# An antibody Fv against a DUF1805 protein

The starting design is an antibody Fv modelled against two strands, and the short loop between them, of an archaeal DUF1805 domain-containing protein.

Starting design: VH: QVQLVESGGGLVQPGGSLRLSCAASGFTLSDSATSWVRQAPGKGLEWVSAISGSSGRIYYADSVKGRFTISRDNSKNTLYLQMNSLRAEDTAVYYCARLDDRRIYSNAFAVWGQGTLVTVSS VL: QSALTQPASVSGSPGQSITISCTGTSSDIGGYNFVSWYQQHPGKAPKLMIYGVSKRPSGVSNRFSGSKSGNTASLTISGLQAGDEADYYCSSAVGSNAAQVFGTGTKVEIK

Target: MIQIENLSVEGEIYTGIKIDTKPAPIVLITGKKGFLMCGYLNMEAADKTGASAVSISGVNTFDDLLNKDVVKISAKARESGVKEGMKGREALRFL

The predicted pose of the binder on its target:
């Protein structure tokens, strides 16, 4: 199952993608210039490609991505202002 | 107890200026998107302008772009609409409205003010 | 940009059902699941009746239901009552931002 949704966060519209992989789904939200993703995100690859990306662990839903703490941050995302401990929704405005 | 109260409407001549205010109580303006929506006498609703939540991104309808300026004073929890170069077709009741997106599937105006009338006439 | 298209009026008898259409484009109704419906009585501010195409806010009667197909959204009012006589507006998100577009409005008459 692949789920593609329009998400409204503080009046801005983003795209969420969830793929029902086992044992945990792949879940991500695209930002304006970057993205939030579940713990499957390879941050070394994100840095190598210059991606503005953020990883959040222990997520199964789009709400989990938005409401849990950022744990890994790409160099580009850090330059934009993202910091560890931000909620995903707070980080999203920099992405 | 969530409330929006508009003020600043009145009679103004074509080409004139007017500043509308929308005082919010019971919530923090920067937590959600807020819009100005107008309704000409006997006509339908028309979206005018919006400012997003904490990111503060600003959007205008083409009909007002370059003439109207939306702004927000977070210390006063108040939304503003500066209207310049007013035209007869700008005559309307102006509402402010809060976009409720507490659920990521909402994106709708759940809270409205009572409106303030702007009349542009010679 | 152009308003979403609604019929100017729809009428029904007490207890019957009516449906109001709202037609847009792939850039608004067709592109997003952010369709809302508002009821407006004379001299009053609009009241949110339906959001997210088909969802009801707390306190809104289940006589009100929403749906969409392609670029057309619909509001159905079942069990018509005198208090349902009002103007009804649809609205949709447009683009990937806080901009909205409203429908032209429909006057519901009870006969």

Binder residues carry H: or L: for the heavy or light chain, and target residues have no prefix. Numbering runs sequentially along each chain, following no antibody scheme.

CDR-H2 meets the acidic E10 and E12, along with K32 and R93. CDR-H3 runs from E5 to G11, CDR-L1 covers N6 to S8 and I13, and CDR-L3 reaches G11 and K32. Each round alters the template, meaning the best design so far. All structures and outcomes here are computed predictions, untested by experiment.

## CDR-L3 and CDR-H3 around G11

Problem 1. The backbone of L:S96 hydrogen-bonds to K32, while L:A98 rests on G11 and shares a backbone hydrogen bond with it. Good or bad for binding: L:S96->I/L:A98->H?

Solution. Bad, by prediction, so the template stays. The variant cannot be placed reliably on the target. Larger side chains may crowd this loop, but neither substitution can be blamed alone.

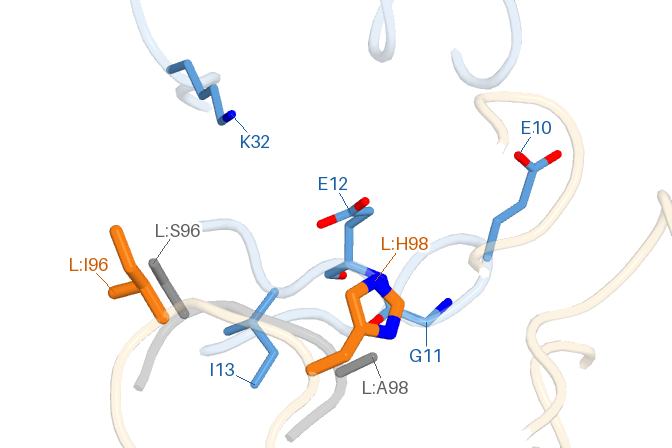
L:S96->I/L:A98->H near G11, I13 and K32, with old side chains gray, new ones orange and target residues blue. The close-ups each come from a single predicted structure, whose polar contacts are dashed; only those that persist from model to model count as bonds in the text.

Problem 2. In CDR-H3, H:N107 touches S8 and hydrogen-bonds to it. Does H:N107->Y leave binding intact?

Solution. No, it is predicted to impair binding and is dropped. Tyrosine lies against S8, G11 and I13, and H:R57 gains a salt bridge to E12. The hydrogen bond to S8 disappears, however, and probably matters more than these additions.

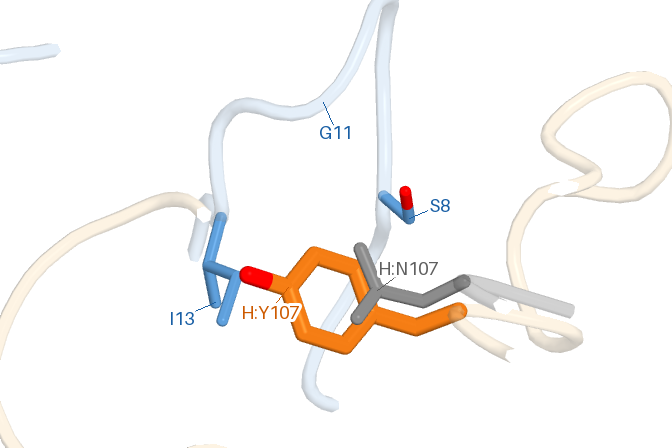
H:N107->Y beside S8, G11 and I13.

Problem 3. L:S96 reaches K32 through its backbone. Say what L:S96->T does to the interaction with the target.

Solution. Nothing notable: the modelled interaction holds, and the template keeps serine. Threonine pairs its backbone with that of I13 instead. Both contacts use the main chain, which may be why an extra methyl group matters little.

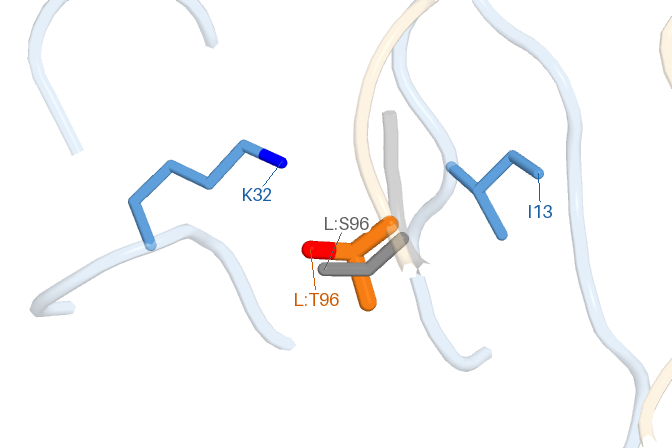
L:S96->T with I13 and K32.

## CDR-H2 at E10 and E12

Problem 4. H:Y59 leans on E12 and hydrogen-bonds to it. Assess whether the H:Y59->S variant is likely to gain or lose affinity.

Solution. It is expected to lose affinity, so tyrosine stays. No dependable pose emerges. Serine keeps a hydroxyl, but is presumably too short to bring it to E12 or replace the ring's surface.

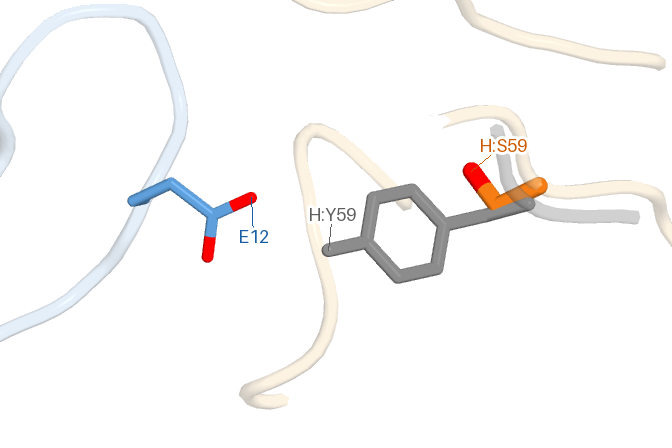
H:Y59->S and the target's E12.

Problem 5. H:G53 makes a backbone-to-backbone hydrogen bond with E10. Could you check whether H:G53->R gives the target a stronger partner than the template?

Solution. No, it gives a far weaker one in the prediction and is discarded. Its placement is uncertain. Although arginine complements the charge of E10, this close backbone approach may leave no room for a side chain, or need a conformation that favors glycine.

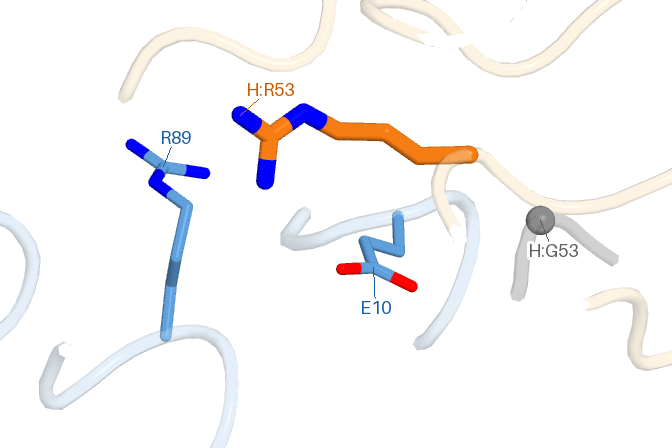
H:G53->R with E10 and R89.

Problem 6. H:S52 sits against E12 and hydrogen-bonds to it. Rank H:S52->D against the template: which binds more strongly?

Solution. The template, by a wide computed margin, and it is retained. The variant has no trustworthy pose. A likely cause is that aspartate replaces a hydrogen-bond donor with a negative charge beside the negative E12.

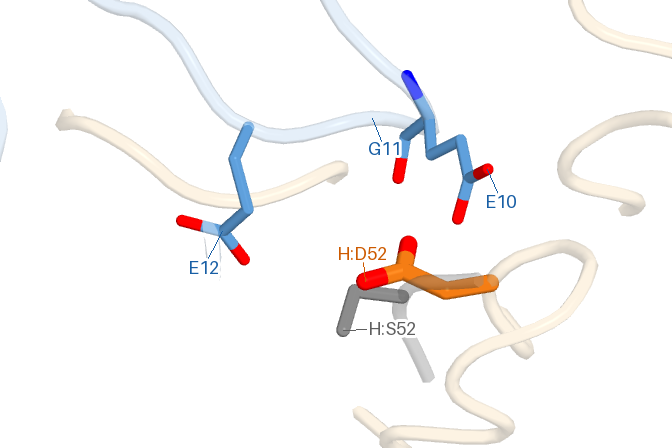
H:S52->D near E10, G11 and E12.

## The strands at S8 and I13 and the neighboring helix

Problem 7. L:A98 contacts G11, and their backbones share a hydrogen bond. Good or bad for binding: L:A98->P?

Solution. Good, as modelled, and this becomes the template. Proline, which has no amide hydrogen, stays against G11 without the hydrogen bond. The L:N33 backbone gains a bond to N6, while H:R57 loses its packing against K32, as does L:Y32 against N6. These exchanges do not clearly explain the gain; proline may stiffen CDR-L3 in a useful shape.

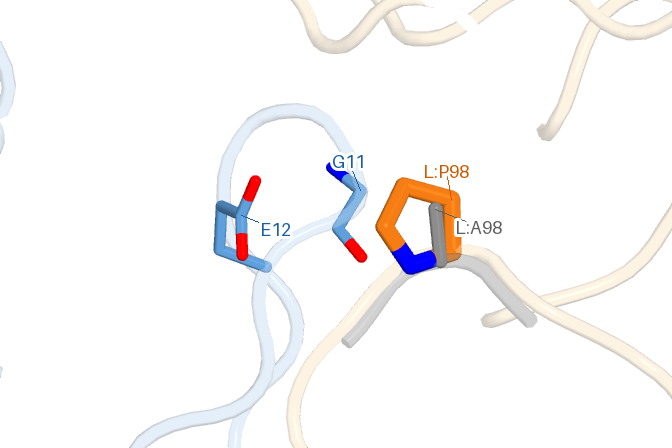
L:A98->P beside G11 and E12.

Problem 8. H:N107 touches and hydrogen-bonds to S8. In this template, L:S96 bonds to K32 and to the I13 backbone. Does H:N107->R/L:S96->N leave binding intact?

Solution. Yes, and predicted binding improves, so both substitutions enter the template. Arginine keeps the S8 bond, adds one to the G11 backbone and lies along I13. L:N96 keeps the backbone bonds to I13 and K32 and also rests on I13.

Elsewhere, H:D101 bonds to the V9 backbone, H:R57 returns to K32, and L:G31 replaces L:N33 in bonding to N6. Arginine's long, donor-tipped chain plausibly suits this site, but the round does not separate the two contributions.

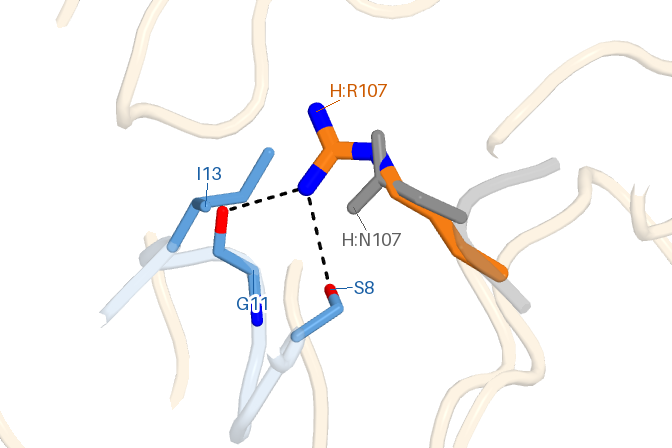
H:N107->R with S8, G11 and I13.

Problem 9. H:R107 bonds to S8 and the G11 backbone while touching I13. Say what H:R107->Y does to the interaction.

Solution. It greatly loosens the modelled interaction, so arginine stays. Tyrosine still meets S8 and I13 but makes neither hydrogen bond, and the surrounding contact changes of round 8 are reversed. As in round 2, ring packing seems a poor replacement for polar contacts here.

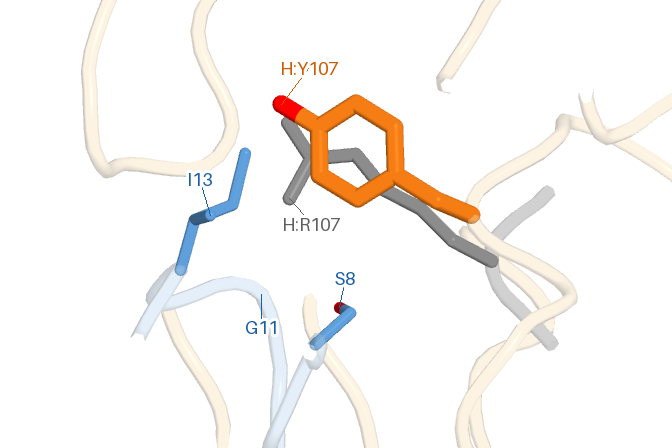
H:R107->Y alongside S8, G11 and I13.

Problem 10. H:R107 engages S8, G11 and I13, and the ring of L:F34 in CDR-L1 covers N6, L7, S8 and I13. Is H:R107->P/L:F34->E likely to gain or lose affinity?

Solution. A large loss is predicted, and the pair is rejected. No reliable complex is obtained. Proline cannot donate arginine's hydrogen bonds, and glutamate puts charge on a partly nonpolar patch. Either or both could be responsible.

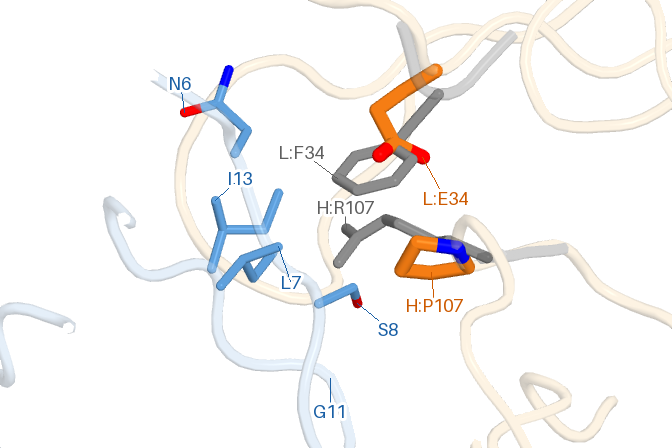
H:R107->P/L:F34->E laid onto the template's pose, with N6, L7, S8, G11 and I13.

Problem 11. H:I104 in CDR-H3 now rests against L7 and the helix residues F62 and D63. Could you check whether H:I104->T gives the target a stronger partner?

Solution. Yes, a stronger one by prediction, and it becomes the template. Threonine hydrogen-bonds to D63 in place of isoleucine's packing, while H:R57 leaves K32. A small hydroxyl-bearing side chain probably suits the neighboring carboxylate better than a hydrocarbon does.

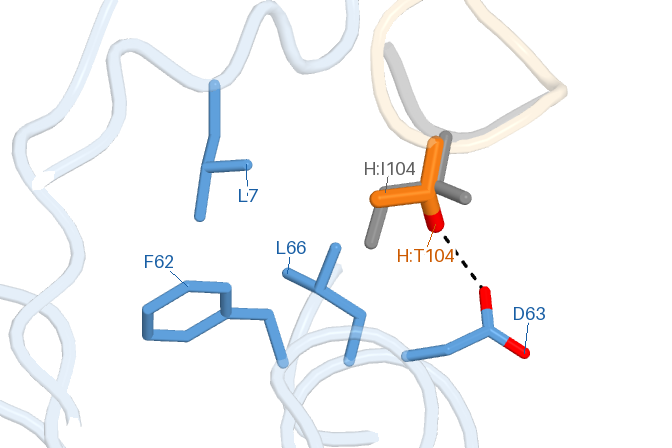
H:I104->T near L7, F62, D63 and L66.

Problem 12. L:A93 in CDR-L3 only grazes I13. Rank L:A93->P against the template: which binds more strongly?

Solution. Neither; they look equivalent in the computation, and alanine stays. Proline makes fuller contact with I13, but the added surface apparently brings no net benefit.

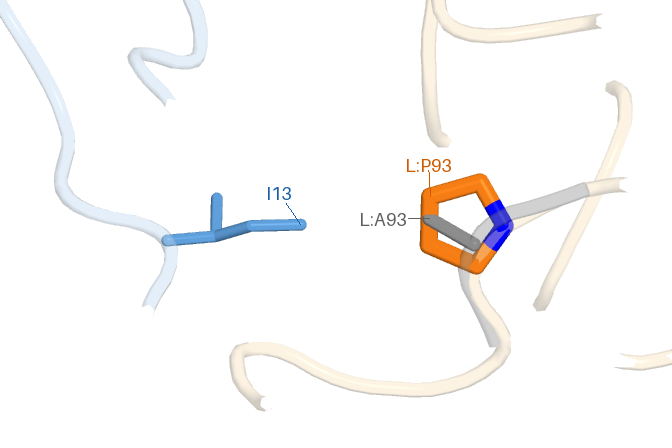
L:A93->P next to I13.

Problem 13. H:R107 still touches I13 and bonds to S8 and the G11 backbone. Good or bad for binding: H:R107->L?

Solution. Very bad, as predicted, and the template is unchanged. Leucine contacts all three residues without hydrogen bonding. H:D100 gains contact with E10, but H:D101 leaves S8, H:S52 loses its E12 bond, and H:R102 comes near the like-charged R89. Together with the tyrosine variants, this suggests that the site needs well-placed donors as well as bulk.

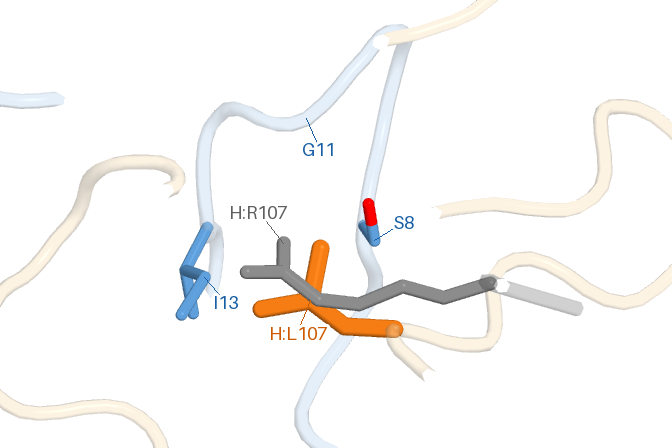
H:R107->L among S8, G11 and I13.

## CDR-H2 between the acidic residues and R93

Problem 14. H:S52 touches and bonds to E12, and H:R57 now bonds to the R93 backbone. Does H:S52->K/H:R57->E leave binding intact?

Solution. No, predicted binding is severely impaired, and neither substitution is kept. Lysine forms a salt bridge with E12, but the new glutamate brings a like charge close to that same residue. H:G53 loses its bond to E10, and H:Y59 parts from E12. Repulsion, lysine's bulk or both may disrupt more than the salt bridge repays.

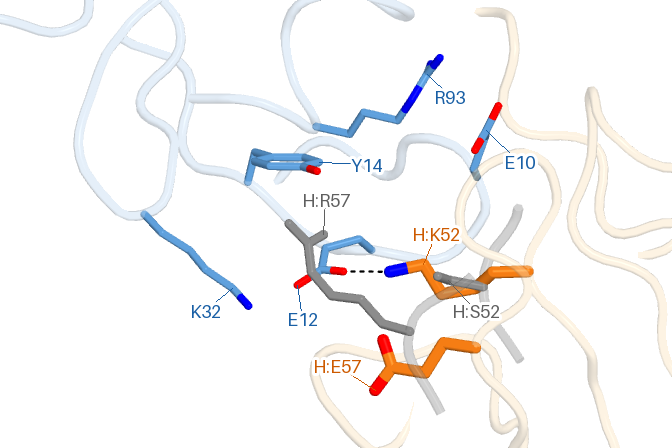
H:S52->K/H:R57->E with E10, E12, Y14, K32 and R93.

Problem 15. The H:G53 backbone pairs with that of E10. Say what H:G53->M does to the interaction.

Solution. It sharply loosens the computed interaction, so glycine stays. The variant settles into no clear pose. Since neutral methionine fares much as arginine does, size or backbone geometry is a likelier cause than charge.

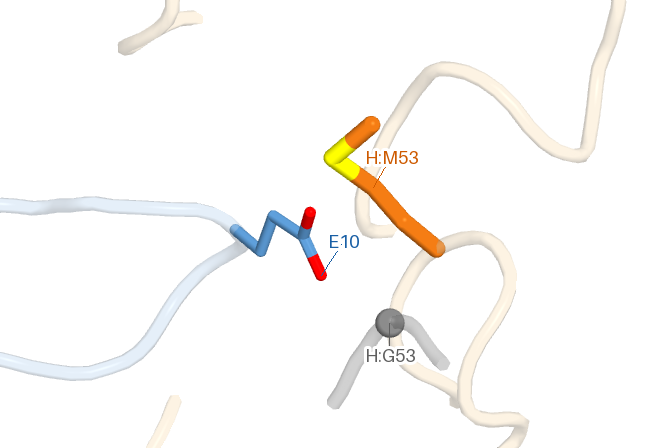
H:G53->M and the target's E10.

## The whole interface

The best design comes from round 11 and carries H:I104->T/H:N107->R/L:S96->N/L:A98->P. It is predicted to bind far better than the start, and its interface is modelled with confidence.

Final design: VH: QVQLVESGGGLVQPGGSLRLSCAASGFTLSDSATSWVRQAPGKGLEWVSAISGSSGRIYYADSVKGRFTISRDNSKNTLYLQMNSLRAEDTAVYYCARLDDRRTYSRAFAVWGQGTLVTVSS VL: QSALTQPASVSGSPGQSITISCTGTSSDIGGYNFVSWYQQHPGKAPKLMIYGVSKRPSGVSNRFSGSKSGNTASLTISGLQAGDEADYYCSSAVGNNPAQVFGTGTKVEIK

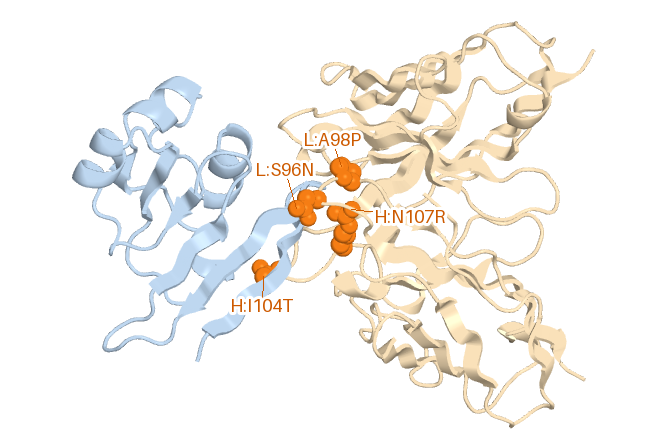
The final complex, with the target pale blue, the binder pale orange and side chains that differ from the start as orange spheres.

The predictions favor a binder that hydrogen-bonds closely to the stretch from S8 to I13. At H:107 they prefer arginine, which reaches both S8 and the G11 backbone, with H:D101 bonding along the same loop. In CDR-H2 they favor keeping H:G53 against E10 and the neutral donors H:S52 and H:Y59 at E12.

Around this core, they favor threonine at H:104 facing D63 and proline at L:98 against G11. L:96 accommodates serine, threonine or asparagine. The aromatic L:F34 covers the strands, though its contribution is never isolated.

The predictions discourage large side chains at H:53, negative charge near E12, shortening H:Y59 to serine, and trading the hydrogen bonds at H:107 for packing alone.